# Designing a nanobody against a Flavobacteriia peptidyl-prolyl cis-trans isomerase

Target isomerase: MKNSLVLILLLVMFSCVNNKPRRPIAPKPSTTIFSYTTKELKKLNKVEDDKIKVLIENDSTRTYIKSQYGFWYTYEKQVNEELATPKESDVVEIKYNIKDLKDNLIYSEQELGLLTYKVDKEDFISGLQRGIKLMKTGETITFVLPSYTAFGITGDGNKIGINTSIKSTVTLLNIK

Starting nanobody, numbered sequentially: EVQLVESGGGLVQAGGSLRLSCVASGITFSLLNMAWYRQPPGNERDWVATIVLGGTSYADSVKGRFTVSRDNAKNTLYLQMNSLEPEDTATYYCWDGAKDIWGQGTLVTVSS

The two are predicted to dock like this:
């Protein structure tokens, strides 16, 4: 009886000493300031797509093709020969620009420079990663990219804001 | 007109970390297509990392240990190097791919 009471008191005393404040875990910095449900994203994407559809339907000077990847494109210079297109691990050289939907220049070819890009192995603008695989050497294509194929809900942290559609005119210079 | 200046190199023990900086000066529109290269003693210049509009890419030998980033307000490109190994010993160069301009380099020495 006496030994059991001492054991119970010792256990209670050890329980009471564990009142140190929790070591603060540094708050995870928010890498996005927005959180959307899947349903909300579909609505935003549809509004953006409908805006682009109106834009391209009003452009009587060009023929646009809807890709299966969510962007539209039009040839500025098309190569009619049966040439290979870029495949995974191919190293390509491109030149390109970024414009808004009104054709105002956001980033020039001069600012962006010649880009060497390893297909499917390196990060780049997601719509253009897929768009480049449509191209033959020597072609120039203008892509119309909804934000979800470009810089999405975060933008580029510079001149391209959140939920921003862009145009990009790309020339495939060679496949190494 | 545009000049690139690397800094932050030095001697570090294996397992250590360094952050390299590349400051662009002069009139420039460019930090949009930048890369880090390194030249180990007695060897050719090797690609390390690239930062472009919309993406970053890394050589397999540094993936997971090195991080490239930029600060547009400071016209500065960074290379954060963690878990350094003796084979990371090299002169590190930044490169502006838009203008094809190189910096002068900064020496990193990783001792065992």
């Amino acid at each position: 009886m006496k030994n059991s009471l001492v054991l119970i008191l010792l256990l209670v005393m050890f329980s009471c000493v564990n009142n140190k404040p929790r070591r603060p875990i540094a708050p995870k910095p928010s890498t996005t300031i927005f959180s959307y449900t899947t349903k909300e994203l579909k609505k935003l994407n549809k509004v953006e797509d409908d805006k682009i559809k109106v834009l391209i339907e009003n452009d009587s000077t060009r023929t646009y093709i809807k890709s299966q990847y969510g962007f539209w494109y039009t040839y500025e210079k098309q190569v009619n020969e049966e040439l290979a297109t870029p495949k995974e691990s191919d190293v390509v050289e491109i030149k390109y620009n970024i414009k808004d939907l009104k054709d105002n220049l956001i980033y020039s070819e001069q600012e962006l420079g010649l880009l060497t890009y390893k297909v499917d192995k390196e990060d780049f603008i997601s719509g253009l990663q897929r768009g480049i695989k449509l191209m033959k050497t020597g072609e120039t294509i203008t892509f119309v990219l909804p934000s979800y194929t470009a810089f999405g809900i975060t933008g580029d942290g510079n001149k391209i804001g959140i939920n921003t559609s862009i145009k990009s005119t790309v020339t495939l210079l060679n496949i190494k | 007109e545009v000049q690139l200046v690397e800094s932050g190199g030095g001697l570090v023990q294996a397992g250590g970390s360094l952050r390299l900086s590349c400051v662009a000066s002069g009139i420039t529109f460019s930090l949009l297509n930048m890369a880090w290269y390194r030249q180990p003693p007695g060897n050719e210049r090797d690609w390390v990392a690239t930062i472009v509009l919309g993406g970053t890419s890394y050589a397999d030998s540094v993936k997971g240990r090195f991080t490239v980033s930029r600060d547009n307000a400071k016209n500065t490109l960074y290379l954060q190097m963690n878990s350094l190994e003796p084979e990371d010993t090299a002169t590190y160069y930044c490169w502006d791919g838009a203008k094809d301009i190189w910096g002068q380099g900064t020496l990193v020495t990783v001792s065992s």

Every structure and outcome here is a computed prediction, not a laboratory measurement.

## Trial 1

Problem: What is swapping the binder's phenylalanine 29 to proline, glycine 54 to serine and glycine 55 to leucine likely to do to binding?

Solution: Likely diminish it greatly, so the starting nanobody remains the parent sequence. Both CDR2 glycines originally graze target Asp123 and Phe124, while Phe29 has no steady partner. The variant has no reliable pose, leaving the cause unclear.

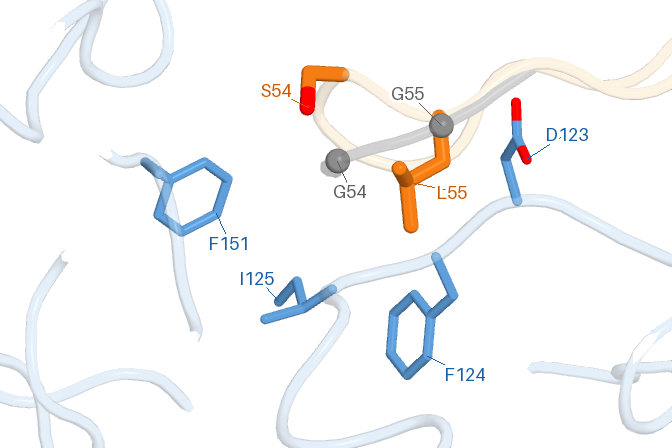
Swaps to Ser54 and Leu55 overlaid on the parent pose near target Asp123 and Phe124, with old side chains gray, new ones orange and target residues blue. Only one of the repeated predictions is pictured each time, with dashes for its possible hydrogen bonds; a bond that most other predictions lack is treated as absent in the text.

## Trial 2

Problem: Is binding increased, decreased or unchanged by swapping phenylalanine 29 to tyrosine and serine 57 to aspartate?

Solution: Sharply decreased, the prediction says. Ser57 rests against target Glu122, which might repel an aspartate, but the variant's placement is too uncertain to tell.

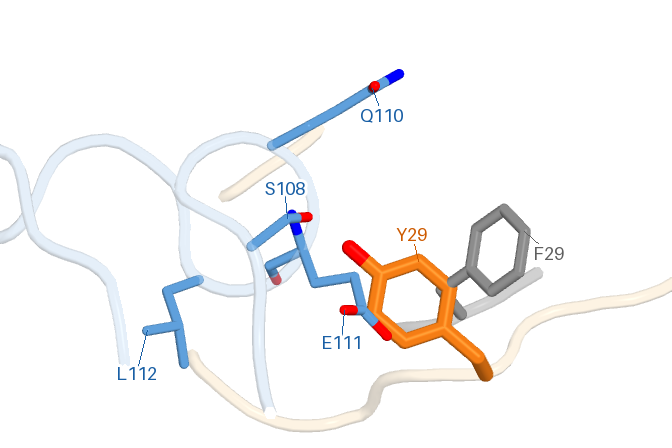
The swap to Tyr29, overlaid near target Gln110 and Glu111.

## Trial 3

Problem: Does swapping leucine 53 to isoleucine, glycine 54 to leucine and serine 57 to asparagine improve or worsen binding?

Solution: It worsens predicted binding considerably. Leu53 nestles among target Ile98, Tyr107, Leu112, Phe151 and Asp156, a mostly hydrophobic pocket. No dependable pose emerges; different branching or a bulkier neighbor may spoil the fit.

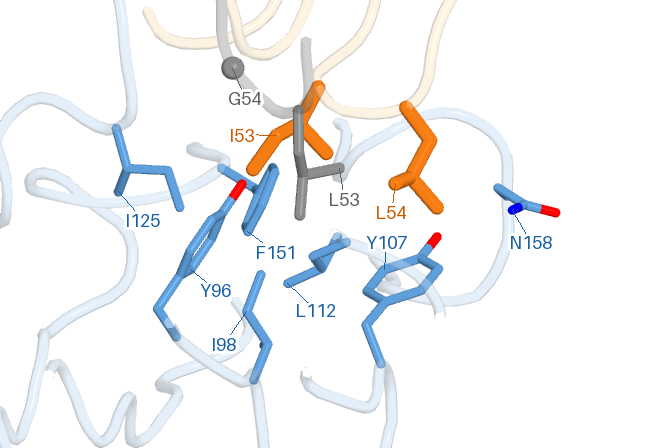
Swaps to Ile53 and Leu54 beside target Ile98, Tyr107 and Phe151.

## Trial 4

Problem: Before ordering leucine 32 to phenylalanine, leucine 53 to valine and alanine 98 to arginine, should we expect better or worse binding?

Solution: Expect much worse. The binder's Leu32 lies against target Tyr107, Glu111 and Leu112, sharing two partners with Leu53. Resizing both leucines may disrupt that packing, although the variant cannot be placed confidently.

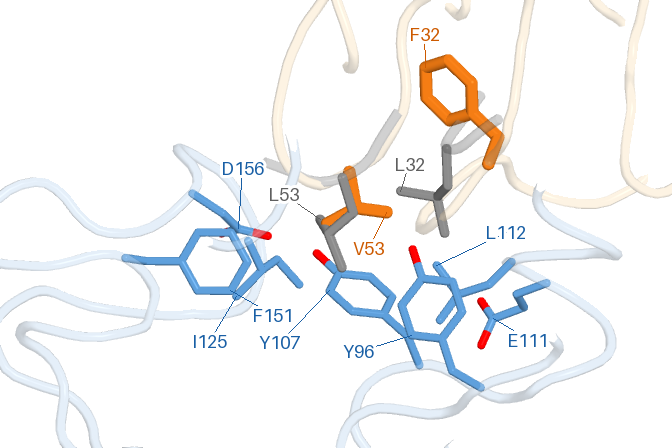
Swaps to Val53 and Phe32, overlaid near target Tyr107, Leu112 and Phe151.

## Trial 5

Problem: Would leucine 32 to isoleucine, alanine 98 to glycine and aspartate 100 to lysine make the nanobody bind any differently?

Solution: Yes, far more weakly in the prediction. Ile32 and Gly98 keep their predecessors' partners, and Lys100 brushes target Leu114. However, the unchanged Leu53 loses target Ile98 and Asp156, suggesting an indirect effect on packing.

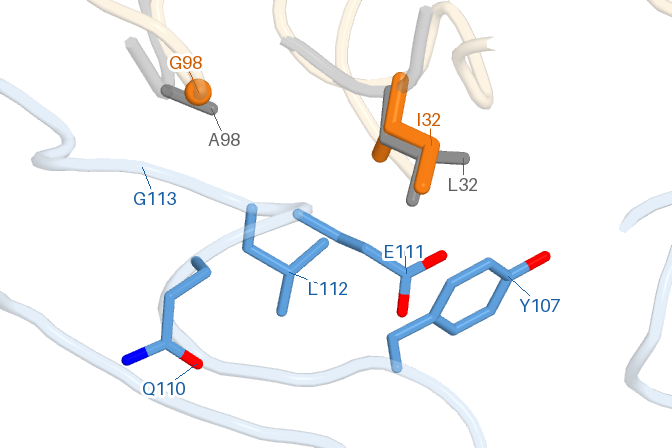
Swaps to Ile32 and Gly98 near target Tyr107 and Glu111, with the parent overlaid.

## Trial 6

Problem: Do serine 30 to glutamate and serine 57 to alanine make the binder less effective?

Solution: Yes, it is predicted to be less effective. Position 30 trades a light touch on target Glu111 for equally faint ones on Asn158 and Lys159. Ala57 still meets target Glu122, so the contacts offer little explanation.

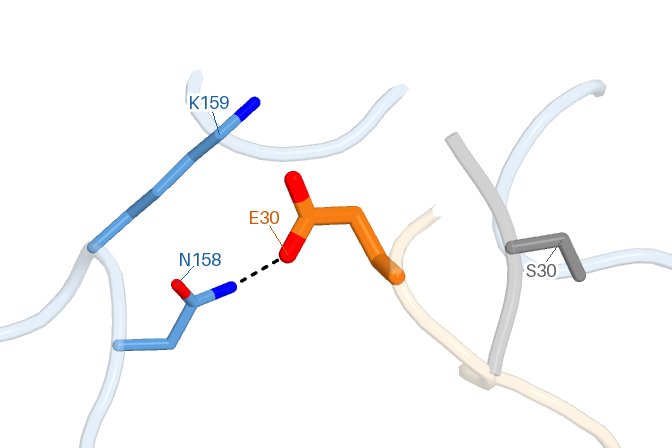
The swap to Glu30 near target Asn158 and Lys159, with the parent overlaid.

## Trial 7

Problem: What are leucine 32 to methionine and leucine 53 to phenylalanine likely to do to binding?

Solution: Likely weaken it severely. Both leucines contact target Tyr107 and Leu112, and their replacements yield no trustworthy pose. Hydrophobicity is preserved, so shape probably matters too.

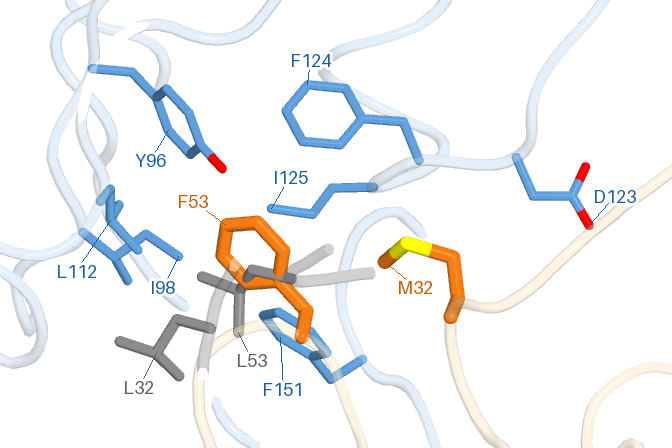
Swaps to Phe53 and Met32 beside target Ile98, Leu112 and Phe151.

## Trial 8

Problem: Do asparagine 33 to valine and alanine 98 to glutamine leave binding increased, decreased or unchanged?

Solution: Computed binding is greatly decreased. Asn33 hydrogen-bonds to the target backbone at Leu112 and Leu114, which valine's side chain cannot do. That may contribute, but the second swap and an uncertain pose prevent a firm conclusion.

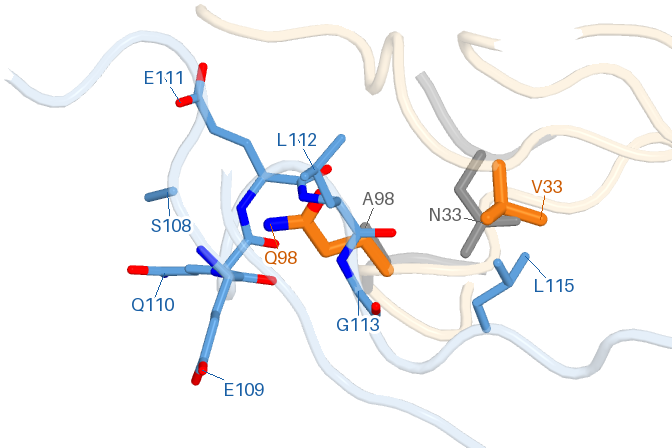
Swaps to Val33 and Gln98, overlaid near target Glu111, Leu112 and Gly113.

## Trial 9

Problem: Do serine 57 to lysine and alanine 98 to tyrosine improve or worsen binding?

Solution: They worsen modelled binding substantially. Lysine could complement target Glu122, but tyrosine may crowd target Gln110 through Gly113, which alanine only skims. No convincing pose supports either idea.

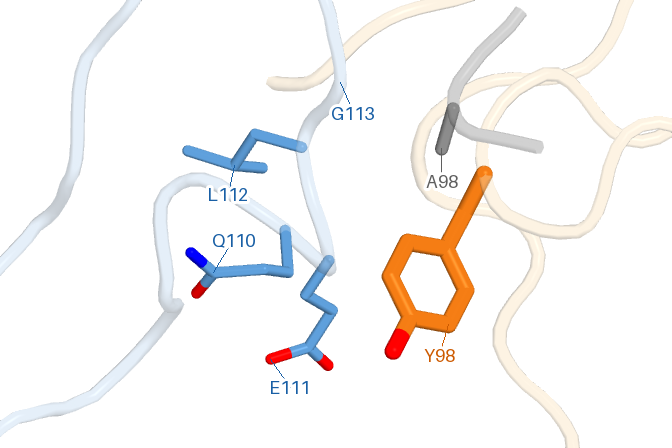
The swap to Tyr98 beside target Gln110 through Gly113.

## Trial 10

Problem: Would ordering phenylalanine 29 to aspartate with glycine 55 to isoleucine give us a better or worse binder?

Solution: Better, by prediction, and this becomes the parent sequence. Ile55 settles against target Asp123, Phe124, Ile125 and Phe151, plausibly covering hydrophobic surface that glycine leaves open. Binder Val52 gains target Phe124, while Ser57 and Arg70 hydrogen-bond to the target backbone at Asp123 and Asp156, respectively.

These gains apparently outweigh placing Asp29 near the like-charged target Glu111, and losing Asn33's bond to target Leu112 and Leu53's contacts with target Ile98 and Asp156.

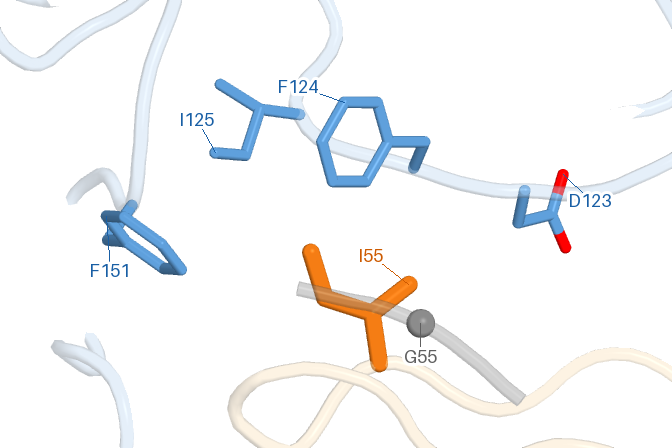
The swap to Ile55 beside target Asp123, Phe124, Ile125 and Phe151.

## Trial 11

Problem: Would asparagine 33 to histidine, leucine 53 to phenylalanine and threonine 56 to proline change binding from the new parent sequence?

Solution: Yes, predicted binding is far weaker. His33 hydrogen-bonds to target Tyr96 and Leu112, and Phe53 adds target Ile98 and Ile125. But Leu32 loses target Glu111 and Leu112, and Val52 loses target Leu115, so local gains may come at the neighbors' expense.

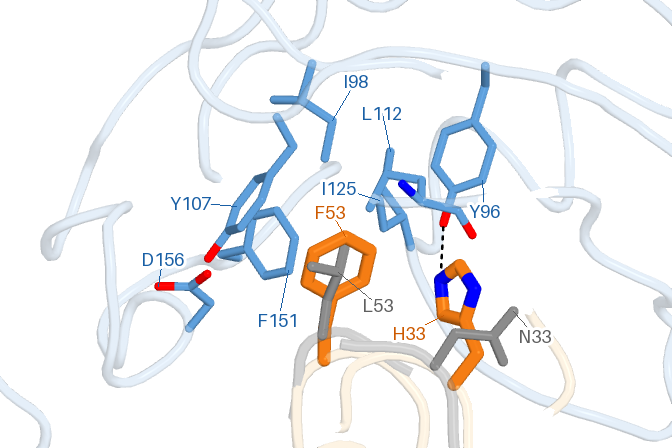
Swaps to Phe53 and His33 beside target Tyr96, Ile98 and Leu112.

## Trial 12

Problem: Do valine 52 to isoleucine, isoleucine 55 to glycine and alanine 98 to lysine render the binder less effective?

Solution: Yes, much less effective, as modelled. Lys98 reaches target Glu111, but the pose shifts, position 52 loses target Leu115 and Arg70's hydrogen bond disappears. Gly55 merely grazes target Asp123, consistent with isoleucine serving as an anchor.

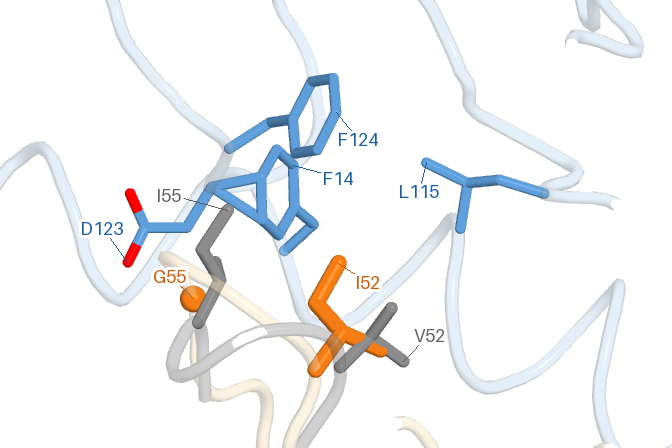
Swaps to Gly55 and Ile52 near target Leu115, Asp123 and Phe124, with the parent overlaid.

## Trial 13

Problem: How are threonine 56 to histidine and alanine 98 to methionine likely to affect binding?

Solution: They likely reduce it steeply. Thr56 only brushes target Asp123, and Ala98 skims target Glu111 through Gly113. Larger residues may not fit, though the variant's pose is unresolved.

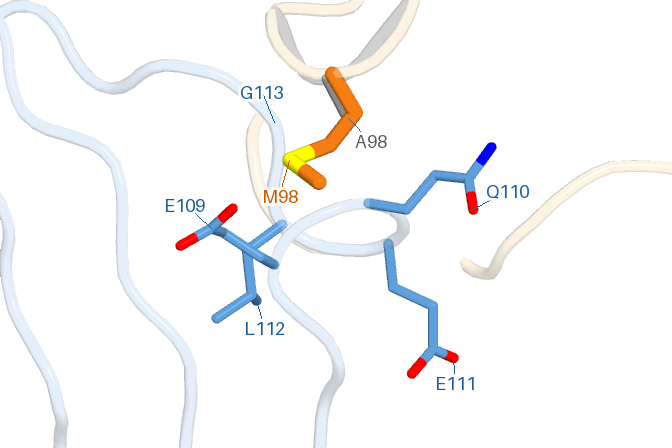
The swap to Met98, overlaid near target Glu111, Leu112 and Gly113.

## Trial 14

Problem: Does binding rise, fall or hold with serine 30 to phenylalanine and serine 57 to phenylalanine?

Solution: It is expected to fall. Phe30 meets target Asn158, and Phe57 spreads over target Leu115, Glu122 and Phe124, giving up serine's bond to Asp123. Val52 loses target Leu115 and Phe124, suggesting that the ring displaces existing packing.

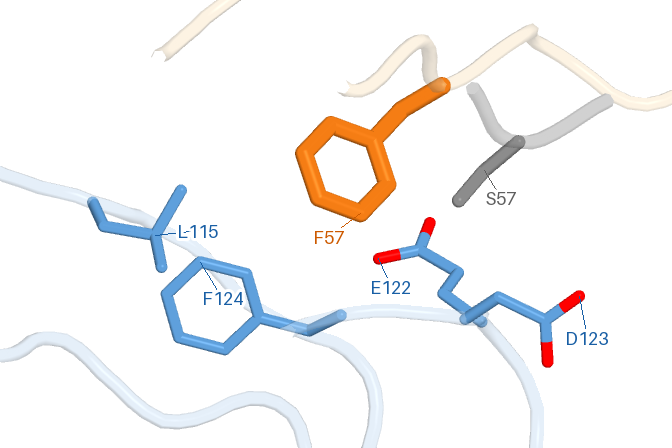
The swap to Phe57 beside target Leu115, Glu122 and Phe124.

## Trial 15

Problem: If we order leucine 32 to proline, valine 52 to leucine and glycine 97 to arginine, is binding better or worse?

Solution: Predicted binding is better, and all three swaps enter the parent sequence. Pro32 retains target Tyr107, Glu111 and Leu112, Leu52 keeps target Phe124 but not Leu115, and Arg97 has no steady partner.

Binder Ser30, Asn33 and Asn72 gain hydrogen bonds to target Glu111, the Leu112 backbone and Asn158, respectively. Meanwhile, Ile55 loses target Phe151, and Ser57 loses target Glu122 and Asp123. Proline may stiffen CDR1 favorably, but no swap is tested alone.

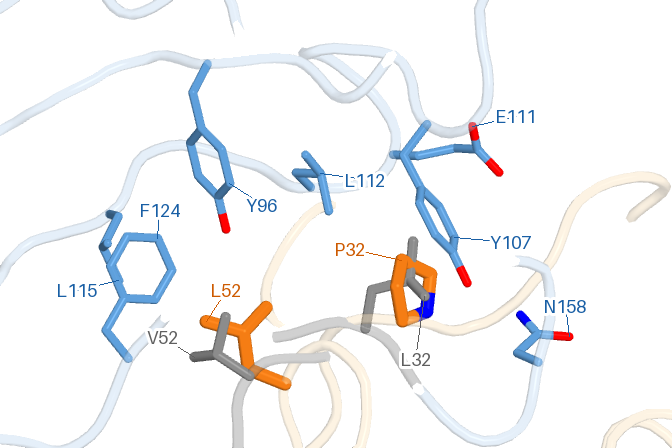
Swaps to Pro32 and Leu52 beside target Tyr107, Leu112 and Phe124.

## Trial 16

Problem: Would serine 30 to lysine, asparagine 33 to threonine and alanine 98 to glutamate alter binding?

Solution: Yes, computed binding is much weaker. The swaps replace hydrogen-bond partners of target Glu111 and Leu112 and could bring an acid near Glu111. Either might hurt, but no credible pose emerges.

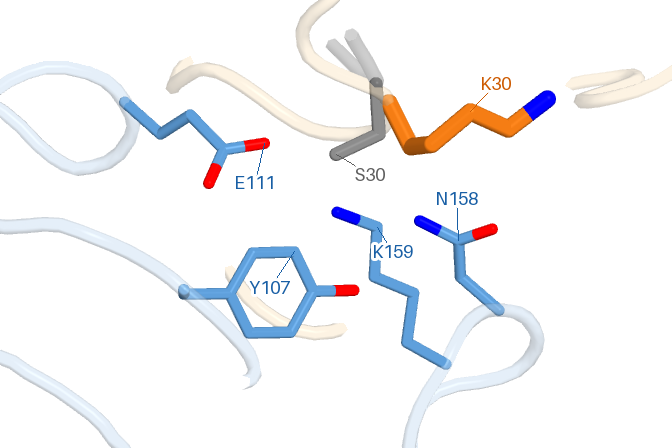
The swap to Lys30, overlaid near target Glu111, Asn158 and Lys159.

## What this target wants

The best design comes from trial 15 and is predicted to bind far better than the start: EVQLVESGGGLVQAGGSLRLSCVASGITDSLPNMAWYRQPPGNERDWVATILLGITSYADSVKGRFTVSRDNAKNTLYLQMNSLEPEDTATYYCWDRAKDIWGQGTLVTVSS

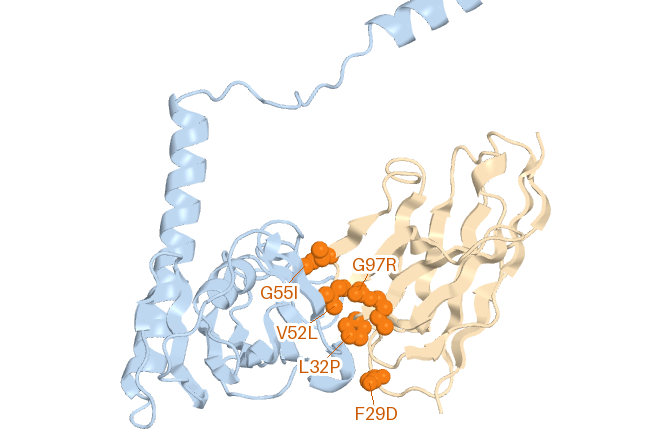
The final complex, with the target pale blue, the binder pale orange and changed side chains as orange spheres.

This design carries Asp29, Pro32, Leu52, Ile55 and Arg97. Because the swaps come in groups, individual preferences remain inferences.

The predictions favor aliphatic side chains in CDR2: Leu53 among target Ile98, Tyr107, Leu112 and Phe151, with Leu52 and Ile55 against target Phe124. In CDR1, they favor a compact Pro32 on target Tyr107, Glu111 and Leu112, supported by small hydrogen-bonding residues, Ser30 and Asn33. Framework Asn72 adds bonds to target Gly157 and Asn158.

They also favor leaving binder Gly54, Ser57 and Ala98 alone, and avoiding aromatic rings at positions 30, 32 and 53. Extra contacts appear unhelpful when a bulky side chain gains them by displacing its neighbors.